# Recognizing a mixed surface on hydantoin racemase

A binder that covers nonpolar side chains must also provide for the charges and backbone groups it cuts off from water. A 94-residue minibinder faced this problem on hydantoin racemase from Hyphomicrobiales.

Target: MSSLLLLPALLRQSAPQAKIAVLTYDSAHCGEDLLGIDDPGQRARIVIGGIEGGKFWHDELKRPAPPTDVAAIQADVAACVARLRSAHPDIATILFECAAFPAVAPAIRRVVKLPVYDITDLCRMTMASIA

Starting binder: NSRRVRRAIRIFIDILKSEAKMESNSRRFAKLSLKFLKKFRKNLRKAKKAGKDDVETYRRILKKFLSLYIKALEKGLGVDEAGDILAELDFDFN

Here is the predicted structure of the unmutated complex.
Amino acid sequence: MSSLLLLPALLRQSAPQAKIAVLTYDSAHCGEDLLGIDDPGQRARIVIGGIEGGKFWHDELKRPAPPTDVAAIQADVAACVARLRSAHPDIATILFECAAFPAVAPAIRRVVKLPVYDITDLCRMTMASIA
Amino acid sequence: NSRRVRRAIRIFIDILKSEAKMESNSRRFAKLSLKFLKKFRKNLRKAKKAGKDDVETYRRILKKFLSLYIKALEKGLGVDEAGDILAELDFDFN
Repeated sequence: MSSLLLLPALLRQSAPQAKIAVLTYDSAHCGEDLLGIDDPGQRARIVIGGIEGGKFWHDELKRPAPPTDVAAIQADVAACVARLRSAHPDIATILFECAAFPAVAPAIRRVVKLPVYDITDLCRMTMASIA
Repeated sequence: NSRRVRRAIRIFIDILKSEAKMESNSRRFAKLSLKFLKKFRKNLRKAKKAGKDDVETYRRILKKFLSLYIKALEKGLGVDEAGDILAELDFDFN
């Protein structure tokens, strides 16, 4: 369970032919079985991309890990979004699965001009539900 | 009653278990956050059994945790900074 809990709502509020890009740190860790979407038609609308090979991706493999470089996160995420949109021009929504990505959500929204959701949306929904 | 608070804690424990499997700096923050939420759940259960179920206090602590968790994620805070934030919440229990 993660920000992927948002997927059913995002699929329903989007046009039937529109795709959702799920961005994660390493796409090998985000298999289709983690999406919680059983319908093959709905699964076909979800594209998964990781930031493998980028600077932040490499930094997180180092021991000791260097200080978090938010500019590197932004570059890796932007490159991943660009790759996914080139292959899937019908992407209409972005969902950040990795908890490192909310730090760059405003910058990515500005560049790609698409809705971006992440786990902080679940946090805010939960705060509202216990008010 | 504290039922809504307990349900929210359960949901976020499950979320943080998923986050803790990732290879990233957020993995360590997720582990610290998970430790806090499990302690919070345990303390809430003990207080309920003792008839000390102060729902408003528990709601406030959970809201504070969620606000700090959002802030840490949006700022890209490291493990040490996240640890300092969670220590502040532990003080509220002790």

Initially, binder helices 1 and 3 lay against the target helix spanning I119 to I130, while the loop after helix 1 approached target E60 and E97. All structures and binding outcomes here are computational estimates, and none was measured. Each trial was compared with the parent, the best design up to that point.

## Trial 1. D14E, M22A and S26Y

Together, these substitutions seemed to leave predicted affinity intact, and the parent stayed. Helix 1 position 14 lost target M1, and loop position 22 lost target C98. The loop's new tyrosine reached target A100 as well as A99, possibly compensating.

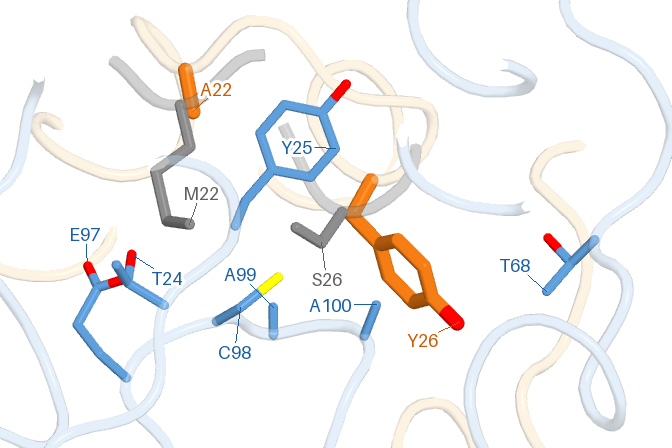
S26Y and M22A near target E97, C98, A99 and A100, with old side chains gray, new ones orange and target residues blue. Only one of the repeated predictions is pictured each time, with dashes for its possible hydrogen bonds; the description keeps to bonds found in a majority of the models.

## Trial 2. E23K

Variant E23K was predicted to preserve affinity and was not adopted. The loop glutamate had only grazed target Y25 and H29, and lysine grazed Y25, so the charge reversal probably had little to disturb.

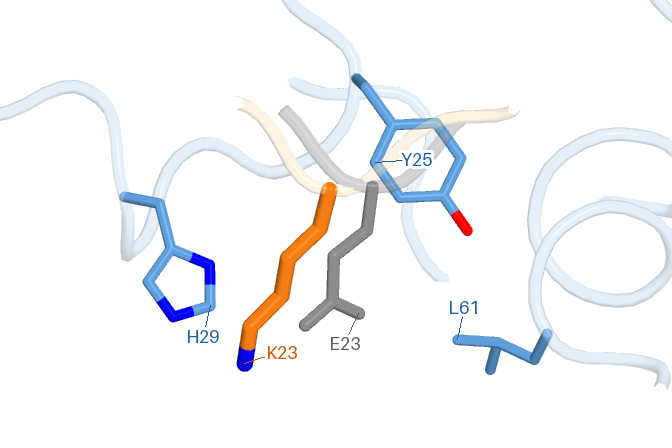
E23K near target Y25 and H29.

## Trial 3. R4Q, F12Y and L73F

Modelled binding showed a loss relative to the parent. Position 4 remained peripheral. In helix 1, Y12 hydrogen-bonded to target T126 and the backbone of L122 and C123, while in helix 3, F73 added target I119. Binder I15 and R59 lost packing, however, and no single substitution could be blamed.

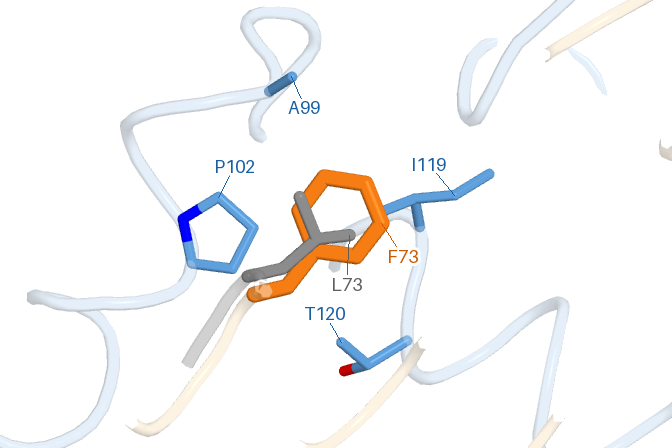
L73F among target A99, P102, I119 and T120.

## Trial 4. M22R and N25S

Put simply, this loop pair was predicted to tighten binding, and it became the parent. Methionine had rested against target C98, whereas arginine formed a salt bridge with E97. Serine retained hydrogen bonding to target E60 but gave up T68. The charge pairing was a plausible source of the gain, though neither substitution was tested alone.

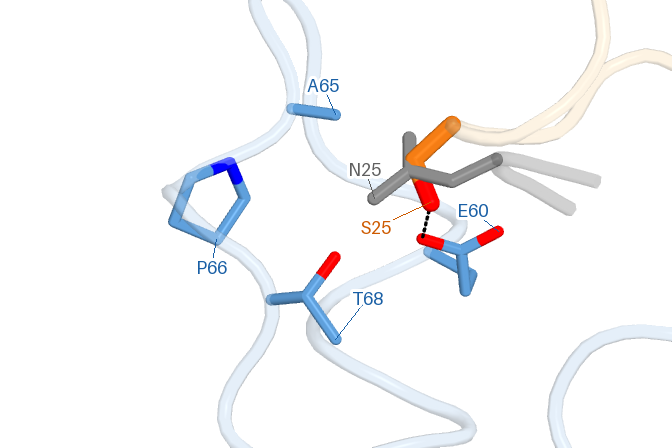
N25S beside target E60 and T68.

## Trial 5. F12W, E19M and L73V

According to the prediction, this variant held the target about as well as the parent, which was retained. In helix 1, W12 and M19 both reached target I119, and W12 hydrogen-bonded to T126. The shorter V73 lost target A99 and T120 but kept its backbone bond to A103. Gains and losses may have cancelled.

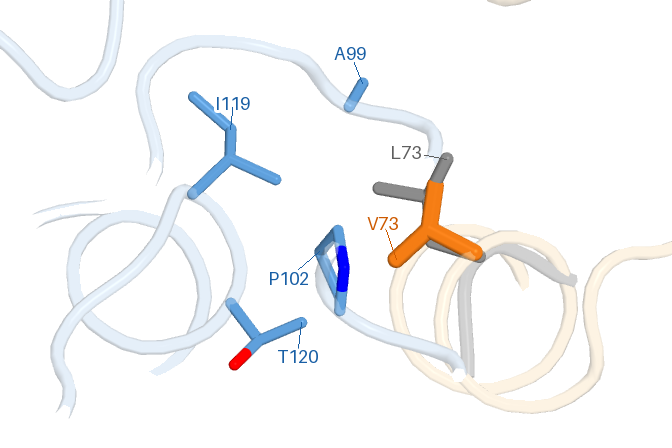
L73V near target A99, P102 and T120.

## Trial 6. E23N and I70L

These substitutions seemed to diminish predicted affinity and were dropped. The salt bridge that E23 now made with target R63 became a neutral hydrogen bond. In helix 3, L70 met the same target residues as isoleucine, T120, C123 and R124, but binder L66 lost C123. Either weaker electrostatics or altered branching could have been responsible.

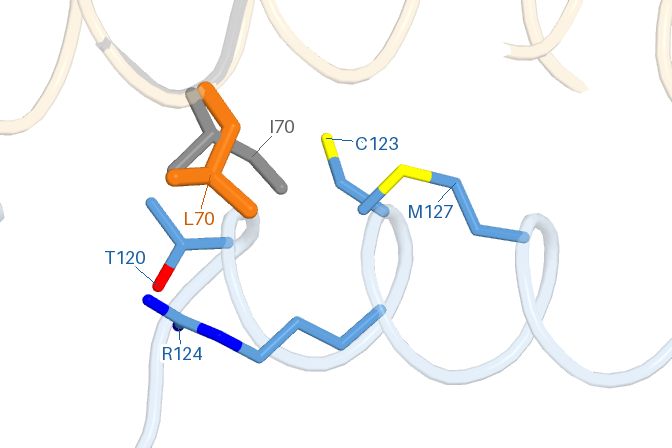
I70L against target T120, C123 and R124.

## Trial 7. V5A

Variant V5A was classed as affinity-lowering in the model and was discarded. The helix 1 valine had only brushed target I130, and alanine had no persistent contact. So small a change did not readily explain the loss.

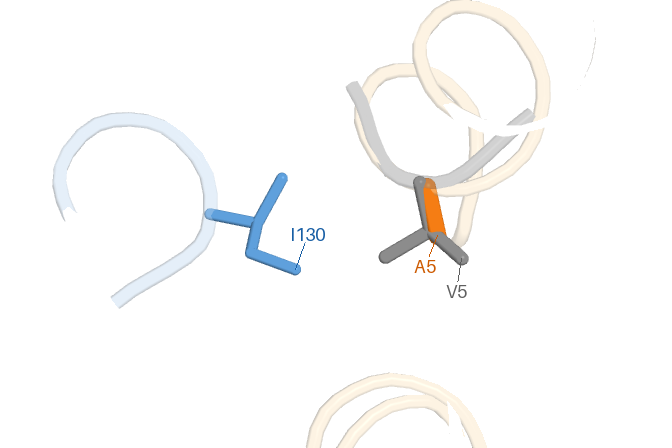
V5A near target I130.

## Trial 8. S25Q, S67F and G76V

Computed binding showed a gain, making this variant the parent. The binder shifted, and Q25 exchanged serine's bonds to target E60 for contact with C98 and A99, including a hydrogen bond to the A99 backbone. Helix 3 position 67 still only skimmed target M127. V76, in the loop after that helix, met target T68, V70 and A103, while binder F12 lost its packing against the target helix. Glutamine's reach may have favored the new arrangement, but its contribution was not isolated.

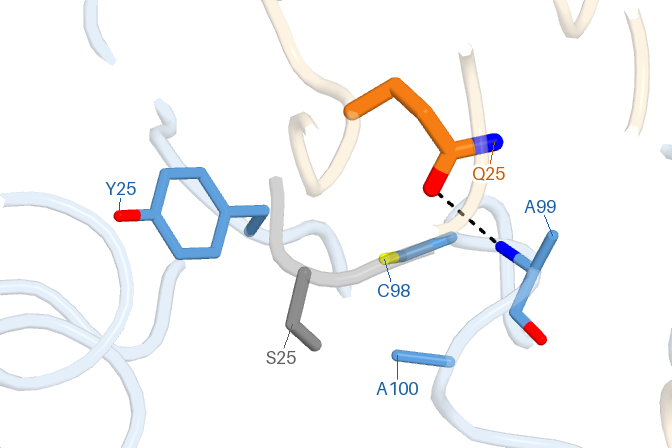
S25Q near target C98 and A99, with the old binder overlaid on the new pose.

## Trial 9. V76G

Restoring glycine was predicted to make the binder stick more tightly, and it was carried forward. Position 76 largely withdrew from target T68, V70 and A103, while binder D14 and I15 engaged target M1 and binder F29 reached T68. Glycine's small size or backbone freedom probably allowed better seating, suggesting that the preceding gain had come despite valine.

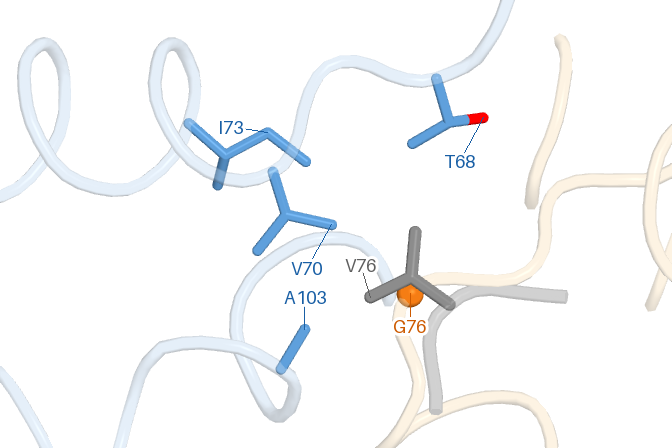
V76G beside target T68, V70 and A103.

## Trial 10. S24L, Q25V and R28P

According to the prediction, this variant was much worse at holding the target, and it was rejected. S24 had hydrogen-bonded to target T24, Y25, D26 and E97, whereas leucine merely touched Y25. V25 moved from target C98 and A99 to F56 and E60. In helix 2, R28 had made a salt bridge with target E60 and hydrogen bonds to P66 and T68, while proline, lacking both charge and a backbone NH, made no lasting contact. The binder shifted, probably because this polar network was dismantled.

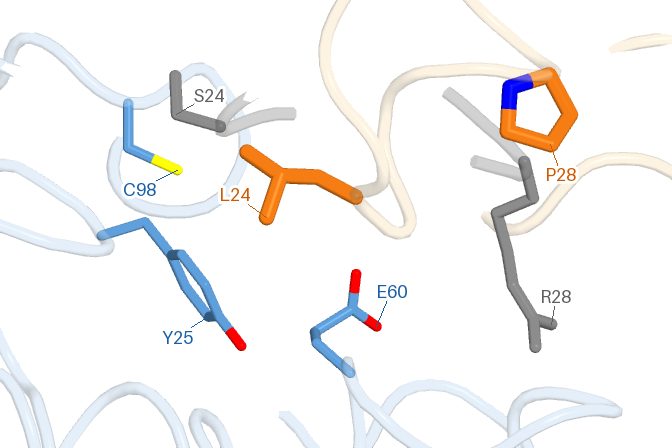
S24L and R28P near target Y25, E60 and C98, with the old binder overlaid on the new pose.

## Trial 11. G76F

G76F appeared to reduce modelled affinity, so glycine stayed. The ring reached a broad target patch including F56, V70, I73 and A103, but binder D14 lost its backbone bond to target M1, and I15 lost M1 and C123. Local bulk may have disturbed helix 1 from a distance.

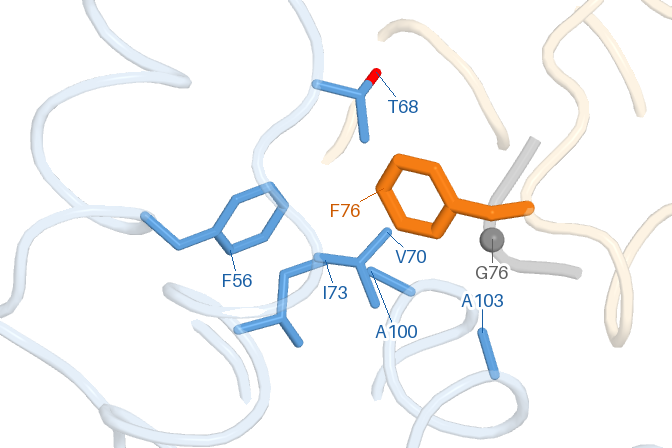
G76F among target F56, T68, V70, I73 and A103.

## Trial 12. R27K

Variant R27K was predicted to be affinity-preserving and was not adopted. Lysine dropped arginine's contact with the like-charged target R63 and kept the backbone hydrogen bond to E60. This helix 2 position seemed to contribute mainly through its main chain.

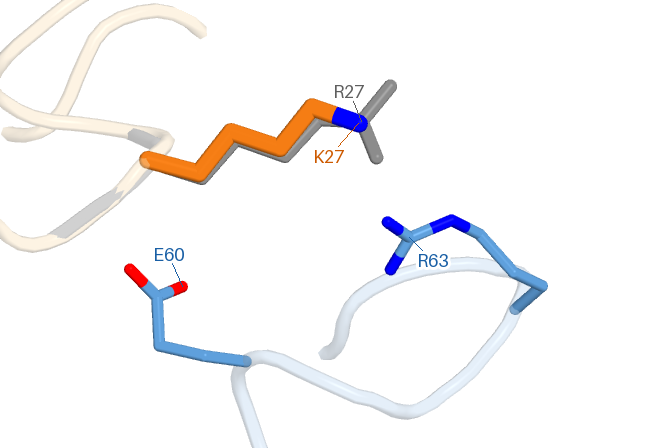
R27K near target E60 and R63.

## Trial 13. S26F, K63F and Y69V

Modelled binding showed a large loss, and the parent stood. The binder shifted, and F26 lay against target A99 and A100, abandoning serine's contact with F56 and hydrogen bond to E60. In helix 3, F63 lost target I130, while V69 still touched C123. Losing the serine bond may have mattered, although the earlier pose, which lacked it, had tolerated tyrosine here, and the three effects could not be separated.

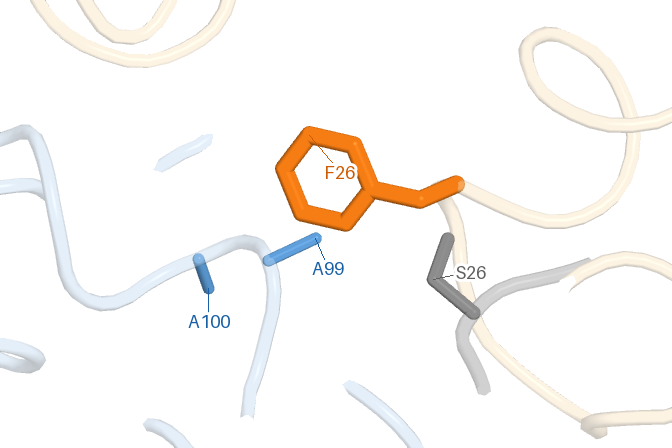
S26F near target A99 and A100, with the old binder overlaid on the new pose.

## Trial 14. E81Q

In short, E81Q was expected to bind much as before, and the parent was kept. The helix 4 glutamine reproduced glutamate's hydrogen bonding to target T68 and also touched P67. Charge therefore seemed dispensable here.

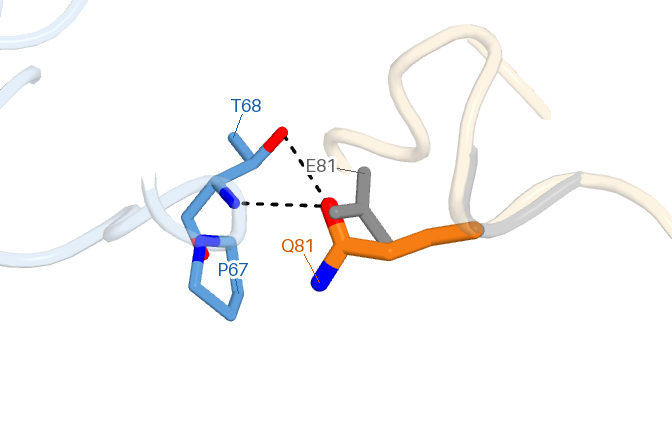
E81Q beside target P67 and T68.

## Trial 15. R22K, E23K and F29W

The prediction left this variant no better or worse at holding the target, and it was set aside. K22 preserved the salt bridge to target E97, and K23 still touched H29. W29 extended helix 2 packing to target F56 and E60, perhaps offset by binder Q25 losing its packing with C98 and A99.

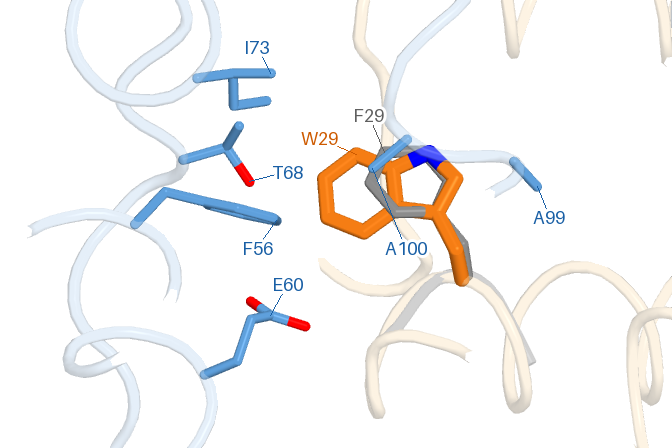
F29W among target F56, E60, T68, A99 and A100.

## Trial 16. G76L

G76L seemed to lower predicted affinity and was not kept. Leucine engaged target T68, V70, I73 and A103, yet binder D14 and I15 lost the same contacts as with phenylalanine. This pointed to bulk in general rather than aromaticity.

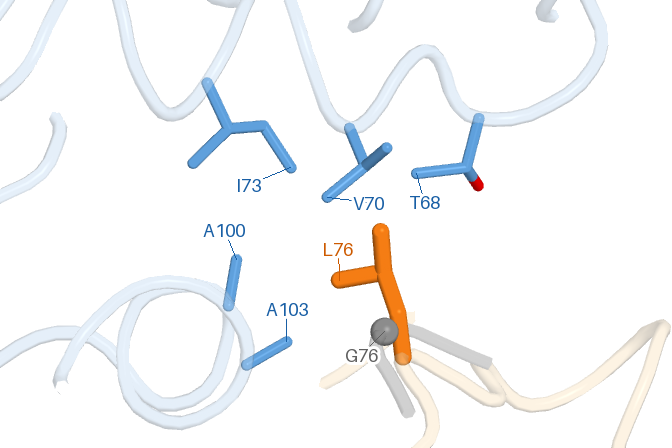
G76L against target T68, V70, I73 and A103.

## Trial 17. A8R and L73K

The model classed this variant as affinity-lowering, and it was dropped. In helix 1, R8 turned alanine's marginal contacts into packing with target T126 and I130 and a hydrogen bond to S129, while binder V5 lost I130. K73 retained leucine's contacts and added target A99, but placed a charge in largely nonpolar surroundings. Crowding or desolvation could have explained the loss.

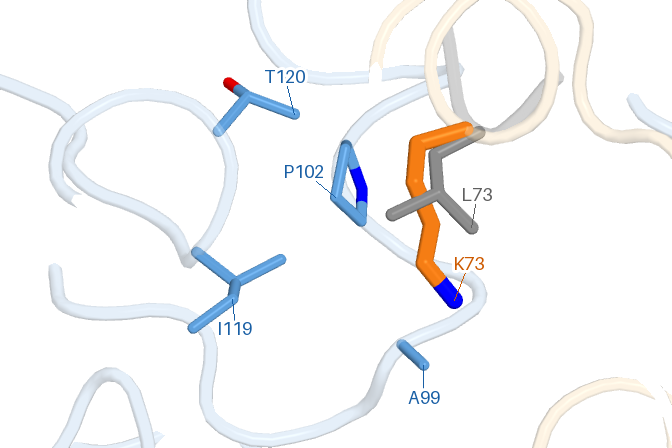
L73K among target A99, P102 and T120.

## What the predictions favored

The best design came from trial 9 and was predicted to bind far better than the start, with a confidently modelled interface. Its net substitutions were M22R, N25Q and S67F.

Final binder: NSRRVRRAIRIFIDILKSEAKRESQSRRFAKLSLKFLKKFRKNLRKAKKAGKDDVETYRRILKKFLFLYIKALEKGLGVDEAGDILAELDFDFN

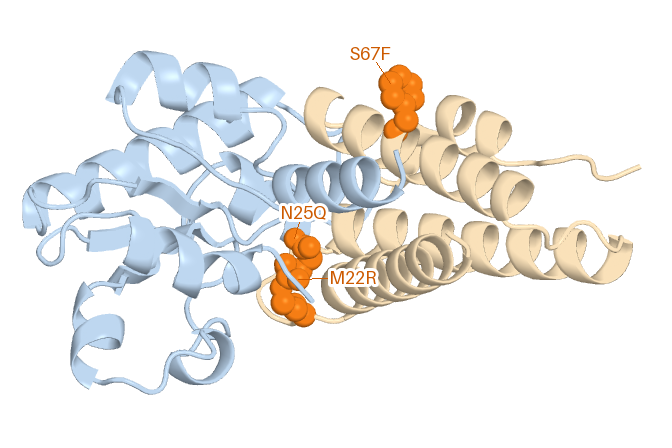
The final complex, with the target pale blue, the binder pale orange and side chains differing from the start as orange spheres.

The predictions favored nonpolar packing along the target helix, supplied by binder I15, L62, L66, I70 and L73, with E74 paired to target R124 and V5 retained near I130. Beside this lay a polar network: a positive side chain at binder position 22 for target E97, small hydrogen-bonding residues at 24 and 26, glutamine at 25 for the target A99 backbone, and arginine at 28 for target E60. Target T68 was served by an aromatic residue at binder position 29 and a hydrogen-bonding partner at 81.

The models disfavored replacing that polar network with hydrophobic residues and, less certainly, putting charge at binder position 73, though both inferences rested on combined substitutions. The clearest preference was for glycine at binder position 76, where every larger residue tried touched more of the target yet gave weaker predicted binding.